A methionine on one of the target's helices marks this binding site, which extends across a strand to a loop carrying a histidine. The target is a polymerase beta nucleotidyltransferase domain-containing protein from Candidatus Paceibacterota, possibly a single domain of it.

Target sequence: MTDLNIITSDFKDSDVSFVGLFGSRASGVHTAGSDYDFLIEFEPDKKYTMLDLSNLKGRLEKRLGASVDLVTTNSIHPYMKKNILSNIQVLYDTRSRSSFS

The binder is an 87-residue helical minibinder that faces the site with helices 3 and 4.

Starting sequence: MRRLIKEVVIYLRKGDYDEVRRLLKSQYDYIRKKLKDDDDIEYLDELYRNLSEFLDELQKRGKPASDSEISTFIRYFKFMEAILKNN

Folding the sequences together gives this model.
Amino acid sequence: MTDLNIITSDFKDSDVSFVGLFGSRASGVHTAGSDYDFLIEFEPDKKYTMLDLSNLKGRLEKRLGASVDLVTTNSIHPYMKKNILSNIQVLYDTRSRSSFS
Amino acid sequence: MRRLIKEVVIYLRKGDYDEVRRLLKSQYDYIRKKLKDDDDIEYLDELYRNLSEFLDELQKRGKPASDSEISTFIRYFKFMEAILKNN
């Protein structure tokens, strides 16, 4: 069991449809106090602001007891996306998987 | 440590959003004049719009930015800077 299950409701309550872990925690070169780096996507019809992101970040940090960095897929320059996606650990994905099991 | 980033953090902590907006515009102008690729310009403009709207929301509250608000702003501010170089 991973502690990351405890934050699923925070993402669902914020209309997040995809969560992937990347960075040091995804690659296994982390310590107990290392940052969590999450790549997220909101539901397609969700209009979100950077204030929404900062509020979600603060809630996740309280639950995890560690620094959290939230990055949306459309905020990443295409040059960097390939590297991030190649090392990503998908935590949940309700976008297209809801059609199949 | 980047001195511009330090200044932005200081003003966000003070709630001096007019100074943050000035620094943001200055950095936008610096980057914008160096870009020729339409996709990069569109990406820059979207980041600038999001950061400007964030400052507008923070200013409406009339309080200094929290640590999570500061770190969110700085993350996206660094995305802007990264357009010129892959760092």

All structures and binding effects here are computed, and none is measured. Each design is made from, and compared with, the reference: the best design so far, initially the starting one. Replacements are always in the binder.

## Design 1

Problem: What do L51I on helix 3 and Y76E on helix 4 do?

Solution: The calculation disfavors them. Binder Ile51 still rests against target Met50. Binder Tyr76 lies against target Met50, Leu53 and Ser75 and hydrogen-bonds to Thr72 and Ser75; glutamate gives up Leu53 and Thr72. A charge probably suits this partly hydrophobic patch less than a ring.

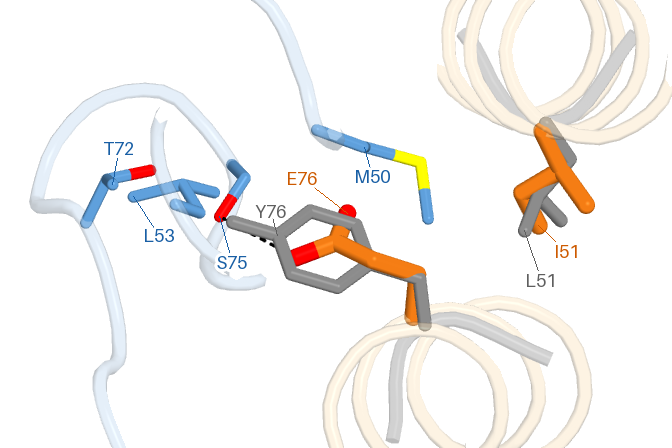
Y76E and L51I near target Met50, Leu53, Thr72 and Ser75, with old side chains gray, new ones orange and target residues blue. Dashes in these pictures mark polar contacts in a single prediction; only those that persist from model to model count as bonds in the text.

## Design 2

Problem: How do Y43S on helix 3 and S68D on helix 4 fare?

Solution: This is a poorer predicted binder. Binder Tyr43 lies along target Ser75, Ile76 and His77, making backbone hydrogen bonds, and the short serine loses that hold. Binder Asp68 forms a salt bridge with target Lys57 but sits near the like-charged Glu61. Either replacement could be responsible.

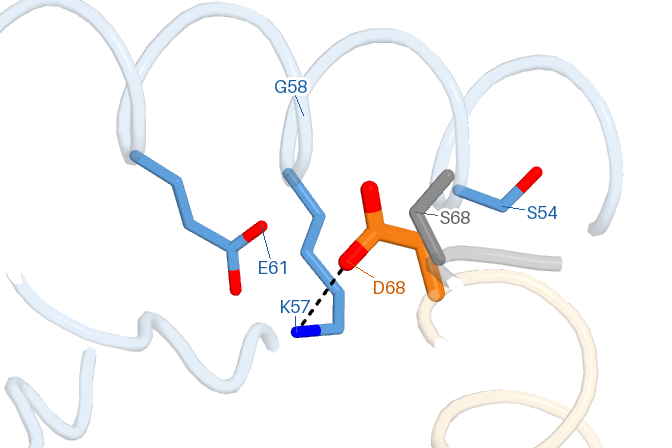
S68D beside target Ser54, Lys57, Gly58 and Glu61.

## Design 3

Problem: What follows from combining F54L, S71N and F79Y?

Solution: A far weaker binder is expected, and no reliable complex emerges. In the reference, binder Phe54 covers target Met50 and Leu51, binder Ser71 hydrogen-bonds to target Lys57, and binder Phe79 meets target Val71 and Ser75. Altered aromatic packing is a plausible cause, though the replacements cannot be separated.

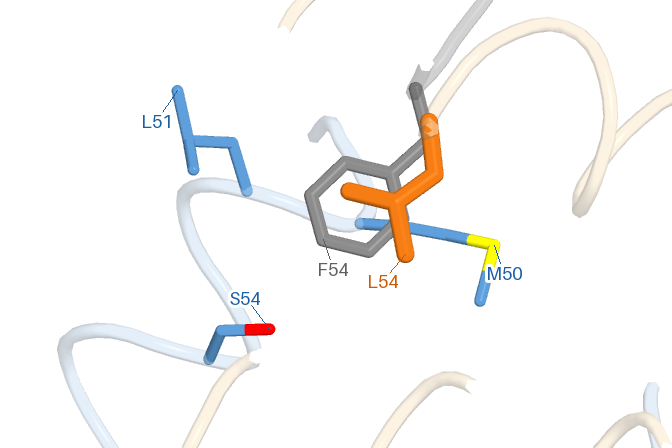
F54L with target Met50, Leu51 and Ser54.

## Design 4

Problem: What happens with L51K, F54Y and L58V, all on helix 3?

Solution: They are strongly disfavored by the calculation, which leaves the binder's placement uncertain. Binder Leu51 and Phe54 both touch target Met50, while binder Leu58 only grazes target Leu51. Bringing a charge and a hydroxyl to this nonpolar surface may be costly.

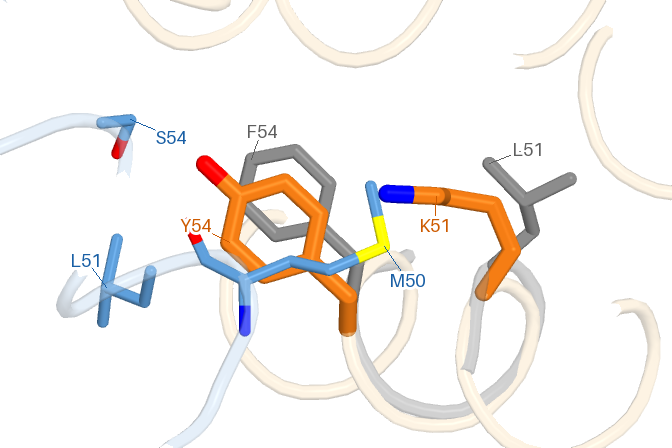
F54Y and L51K, laid onto the reference's pose, near target Met50, Leu51 and Ser54.

## Design 5

Problem: How does the binder respond to L51F, F73W and F79V?

Solution: It becomes a much poorer predicted binder, without a dependable pose. Binder positions 51 and 73 grow near target Met50, while position 79 loses the ring that meets target Val71 and Ser75. All stay hydrophobic, so shape may be the difficulty.

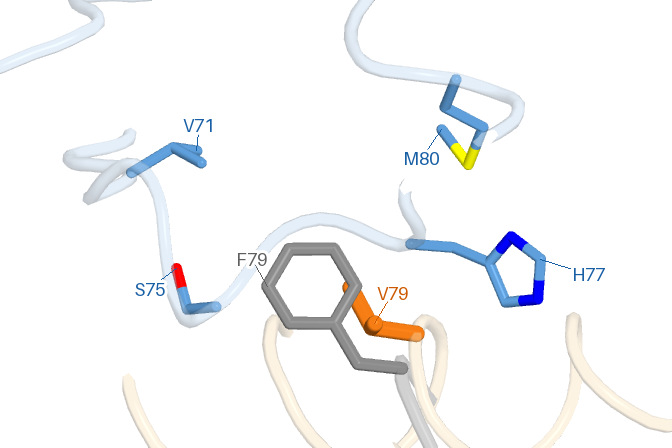
F79V near target Val71, Ser75, His77 and Met80.

## Design 6

Problem: What is the effect of E69W and S71T on helix 4?

Solution: Weaker binding is expected. Binder Glu69 touches target Ser54, whereas tryptophan leans on target Leu51. Binder Thr71 retains serine's hydrogen bond to target Lys57. These contacts do not explain the decline.

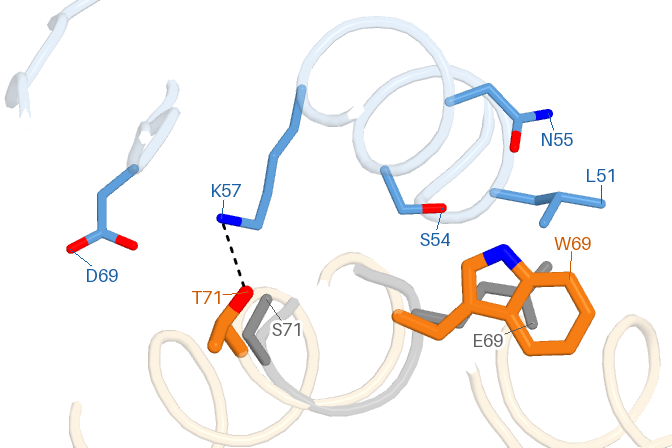
E69W and S71T near target Leu51, Ser54 and Lys57.

## Design 7

Problem: What do two asparagines, S68N and F79N, bring to helix 4?

Solution: The result is a poorer predicted binder. Binder Asn68 hydrogen-bonds to target Lys57 instead of the Ser54 backbone, and binder Ser71 loses its bond to that lysine. Binder Asn79 bonds to the target Ser75 backbone but gives up packing on Val71, perhaps a poor exchange.

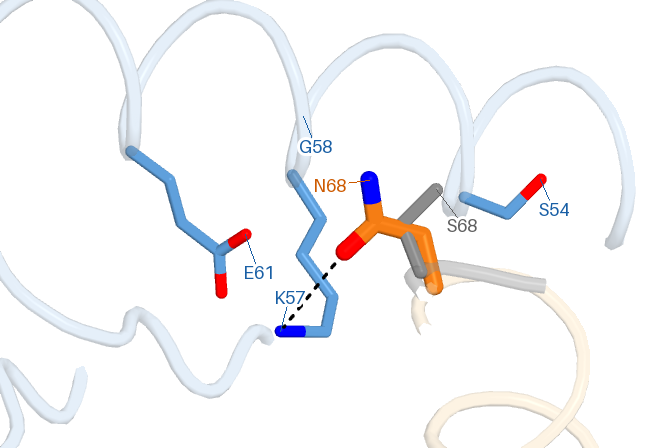
S68N beside target Ser54, Lys57, Gly58 and Glu61.

## Design 8

Problem: How do F73H and Y76V on helix 4 compare with the reference?

Solution: The pair is disfavored by the calculation. Binder position 73 only brushes target Met50 either way. Binder Val76 keeps target Met50 but loses Leu53, Thr72 and Ser75, suggesting that a small hydrophobic group cannot span this patch as tyrosine does.

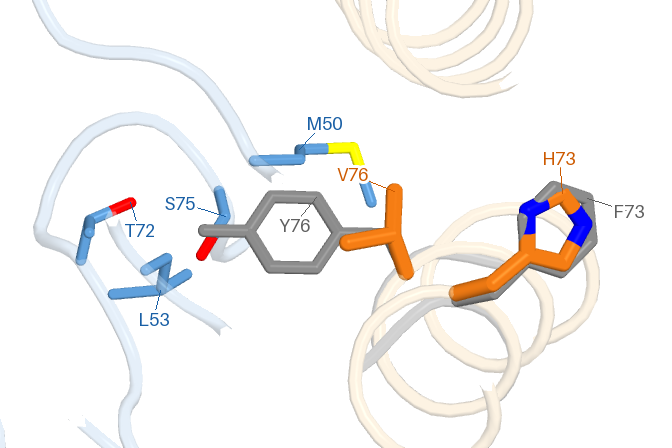
Y76V and F73H near target Met50, Leu53, Thr72 and Ser75.

## Design 9

Problem: What comes of E57A on helix 3 with R75K on helix 4?

Solution: Predicted binding is about unchanged. Binder Glu57 scarcely reaches target Leu51, so alanine sacrifices little. Binder Lys75 preserves arginine's salt bridge to Asp69 on the target's strand and touches Val71. Either positive side chain seems to serve.

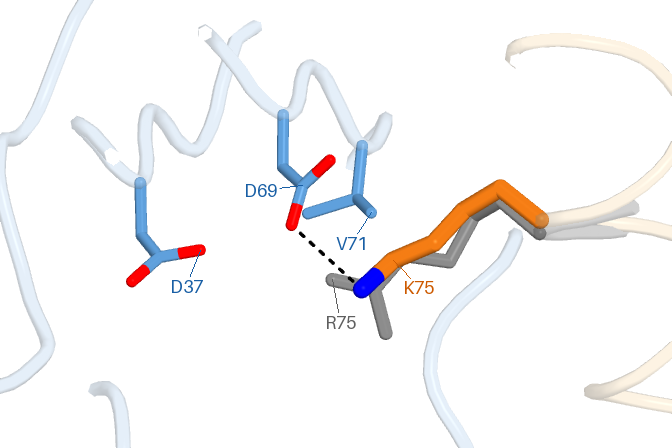
R75K with target Asp37, Asp69 and Val71.

## Design 10

Problem: What do D40E and L51M on helix 3 do?

Solution: The calculation favors them, and this design becomes the reference. Binder Glu40 keeps aspartate's hydrogen bond to target His77 and, being longer, also lies against it. Flexible binder Met51 stays on target Met50, which binder Thr72 now touches too. Closer packing may outweigh the hydrogen bonds that binder Tyr76 loses here, but neither replacement is isolated.

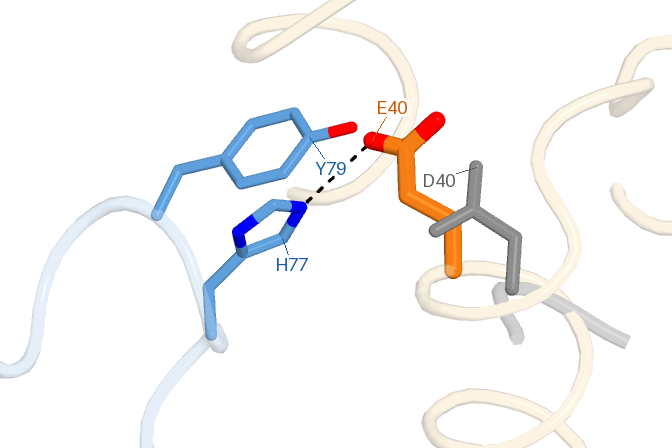
D40E near target His77 and Tyr79.

## Design 11

Problem: How do D39R on helix 3 and I83V on helix 4 fare?

Solution: A stronger binder is expected, and both are carried forward. Binder Asp39 hardly touches target Pro78, but the long arginine reaches target Tyr79, as binder Asp37 now does. Binder Val83 largely withdraws from target His77. The added packing on the tyrosine ring may account for the gain.

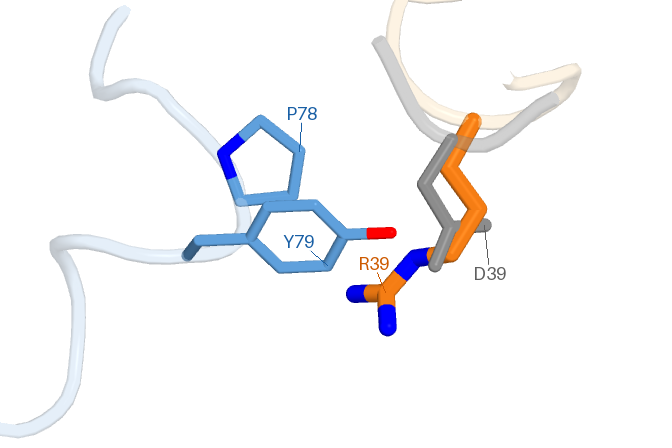
D39R with target Pro78 and Tyr79.

## Design 12

Problem: What follows from K6R and Y11N on helix 1, with S68I?

Solution: The calculation finds little difference, and the reference stays. The helix 1 positions make no lasting target contact. Binder Ser68 only skims the target in this reference, while isoleucine settles against target Ser54, Lys57 and Gly58. Binder Ser71 loses its hydrogen bond to that lysine, possibly offsetting the packing.

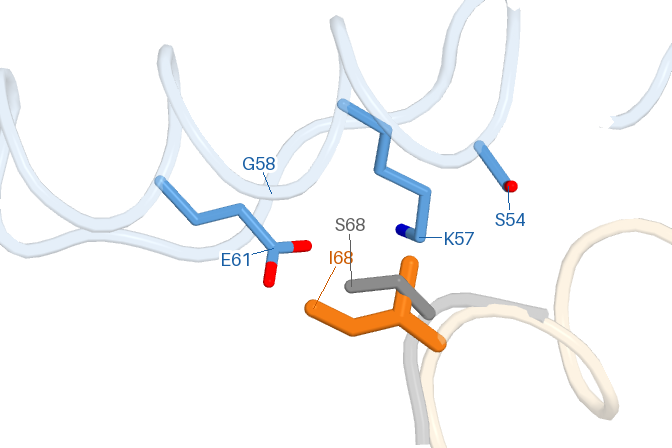
S68I beside target Ser54, Lys57, Gly58 and Glu61.

## Design 13

Problem: What happens with E46S on helix 3 and K78S on helix 4?

Solution: Expected binding stays about level, and neither is kept. Neither binder position engages the target before or after, which probably explains why removing their charges matters so little.

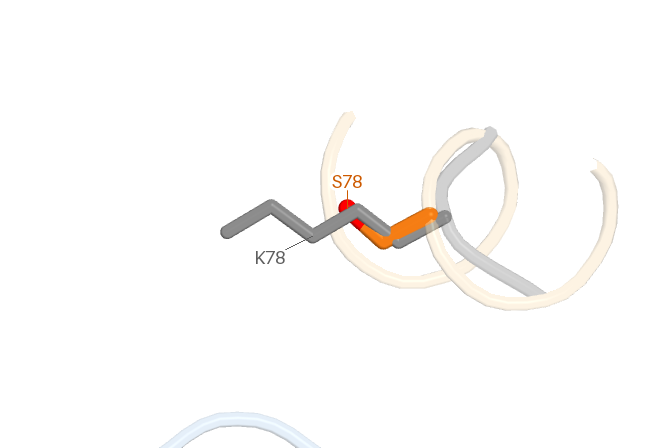
K78S, with no target residue close enough to be drawn.

## Design 14

Problem: What is the effect of I5T, E57L and S68V together?

Solution: This is a better predicted binder and the new reference. Binder position 5 makes no steady target contact. On helix 3, binder Leu57 reaches target Thr49 and Leu51, which glutamate does not hold, and binder Glu53 joins it at Thr49. Binder Val68 fits against target Ser54, Lys57 and Gly58. Since isoleucine makes those same contacts without a net gain, the leucine may matter more, though it is never tried alone.

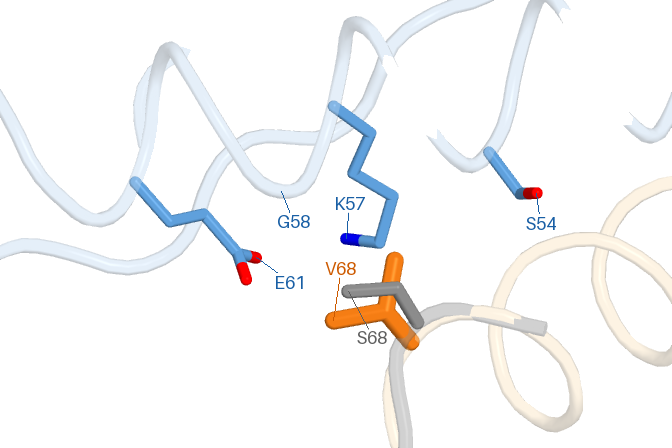
S68V beside target Ser54, Lys57, Gly58 and Glu61.

## Design 15

Problem: How does the binder respond to F54L and F73I?

Solution: Far weaker binding is expected, with no trustworthy pose. Binder Phe54 covers target Met50 and Leu51, and leucine may be too small to do so. Binder Phe73 hardly touches the target but could support the binder's own fold.

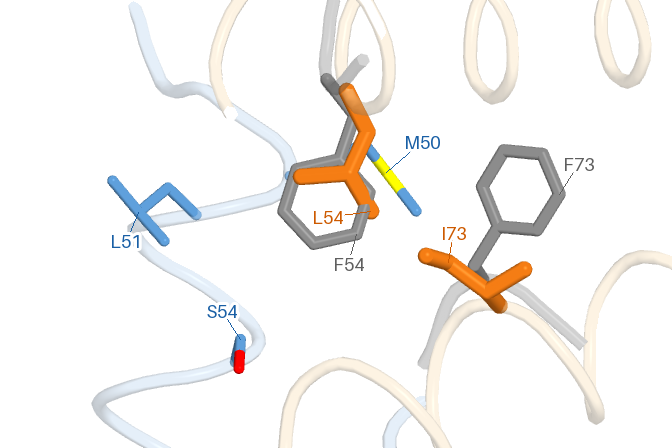
F54L and F73I near target Met50, Leu51 and Ser54.

## Design 16

Problem: What comes of R39Y on helix 3 with Y76F on helix 4?

Solution: The calculation strongly disfavors them and cannot place the binder with confidence. Binder position 39 loses the arginine that lies on target Tyr79. Binder position 76 keeps a ring but loses the hydroxyl that can bond to target Thr72. Either loss could matter.

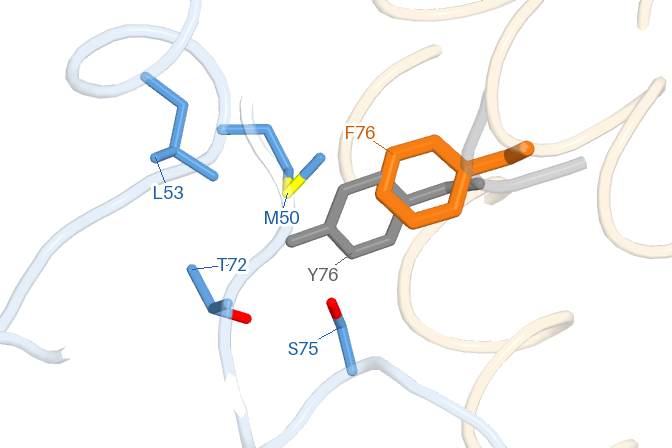
Y76F near target Met50, Leu53, Thr72 and Ser75.

## Design 17

Problem: What do L47V and F54A on helix 3 do?

Solution: They give a far poorer predicted binder, with no settled complex. Binder Leu47 touches target Ser75, and binder Phe54 touches target Met50 and Leu51. Shortening both probably leaves gaps in the packing.

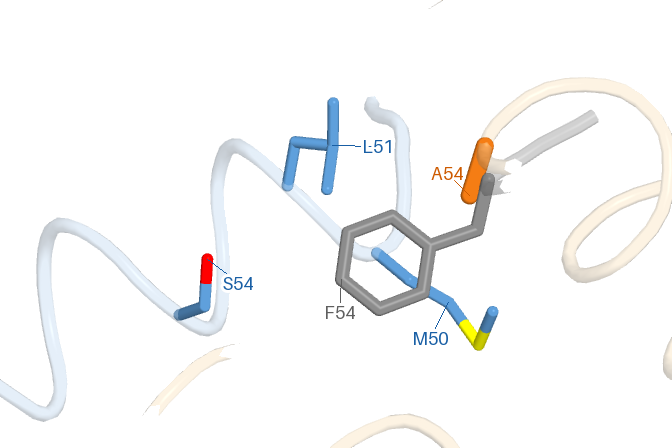
F54A with target Met50, Leu51 and Ser54.

## Design 18

Problem: How do L47R, L58V and R75K fare together?

Solution: The design is expected to bind much more weakly. Binder Arg47 still touches target Ser75 and adds a hydrogen bond to the Asn74 backbone, while binder Val58 slips away from target Leu51. Binder Asp37 and Arg39 both release target Tyr79. Binder Lys75 keeps the salt bridge to target Asp69 and is tolerated in design 9, so the helix 3 replacements are the likelier cause.

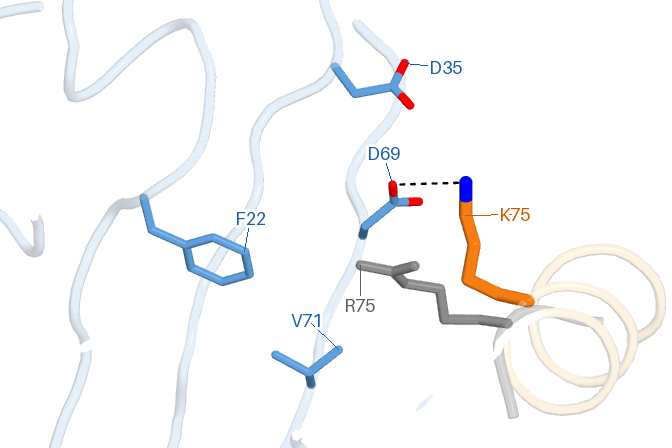
R75K with target Phe22, Asp35, Asp69 and Val71.

## Design 19

Problem: What follows from T72A and F73K on helix 4?

Solution: The pair is heavily disfavored by the calculation, and no reliable pose results. Alanine trims binder Thr72, which rests on target Ser54. Lysine puts a charge where binder Phe73 grazes target Met50, possibly disturbing the binder's own packing.

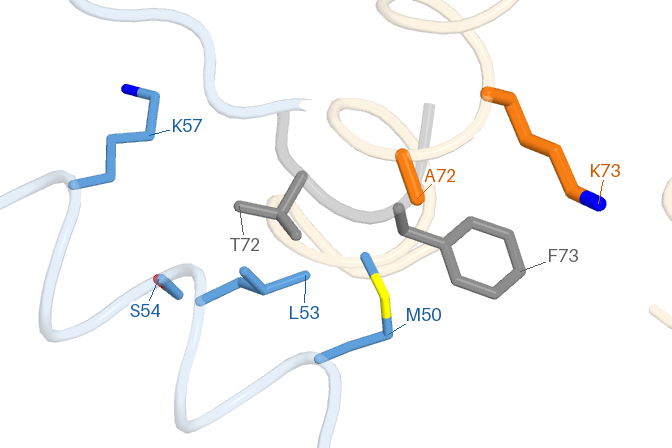
T72A and F73K near target Met50, Leu53, Ser54 and Lys57.

## What the target asks of a binder

The best design is design 14, carrying I5T, D39R, D40E, L51M, E57L, S68V and I83V. It is a far better predicted binder than the start, with a confidently modelled interface.

Final sequence: MRRLTKEVVIYLRKGDYDEVRRLLKSQYDYIRKKLKDDREIEYLDELYRNMSEFLDLLQKRGKPASDVEISTFIRYFKFMEAVLKNN

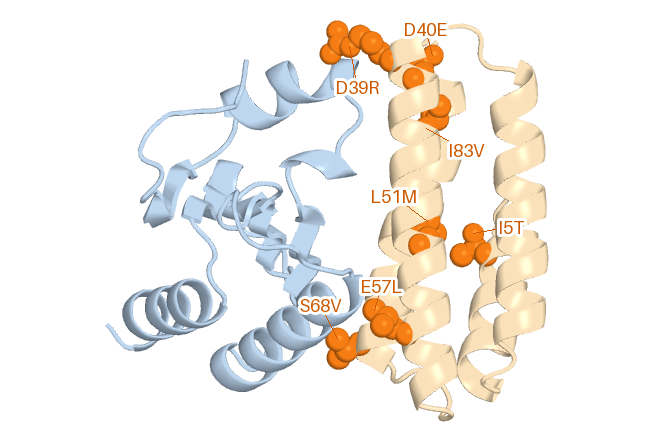
The whole final complex, with the target pale blue, the binder pale orange and side chains that differ from the start as orange spheres.

The predictions favor hydrophobic cover for target Met50 and Leu51, supplied by binder Met51, Phe54 and Leu57, with a compact Val68 farther along the same target helix. Binder Tyr76 offers both a ring for target Met50 and Leu53 and a hydroxyl for Thr72. Binder Phe79 covers target Val71, and binder Leu47 meets target Ser75.

Around the target's loop, they favor binder Tyr43 for backbone hydrogen bonds and packing, Glu40 against target His77, and Arg39 against target Tyr79. Arginine or lysine at binder position 75 pairs with target Asp69.

The predictions argue against replacing the binder's aromatic residues at 43, 54, 73, 76 and 79, against charges near target Met50, and against an acid beside target Glu61. Every design changes several positions at once, so these preferences remain inferences from combinations.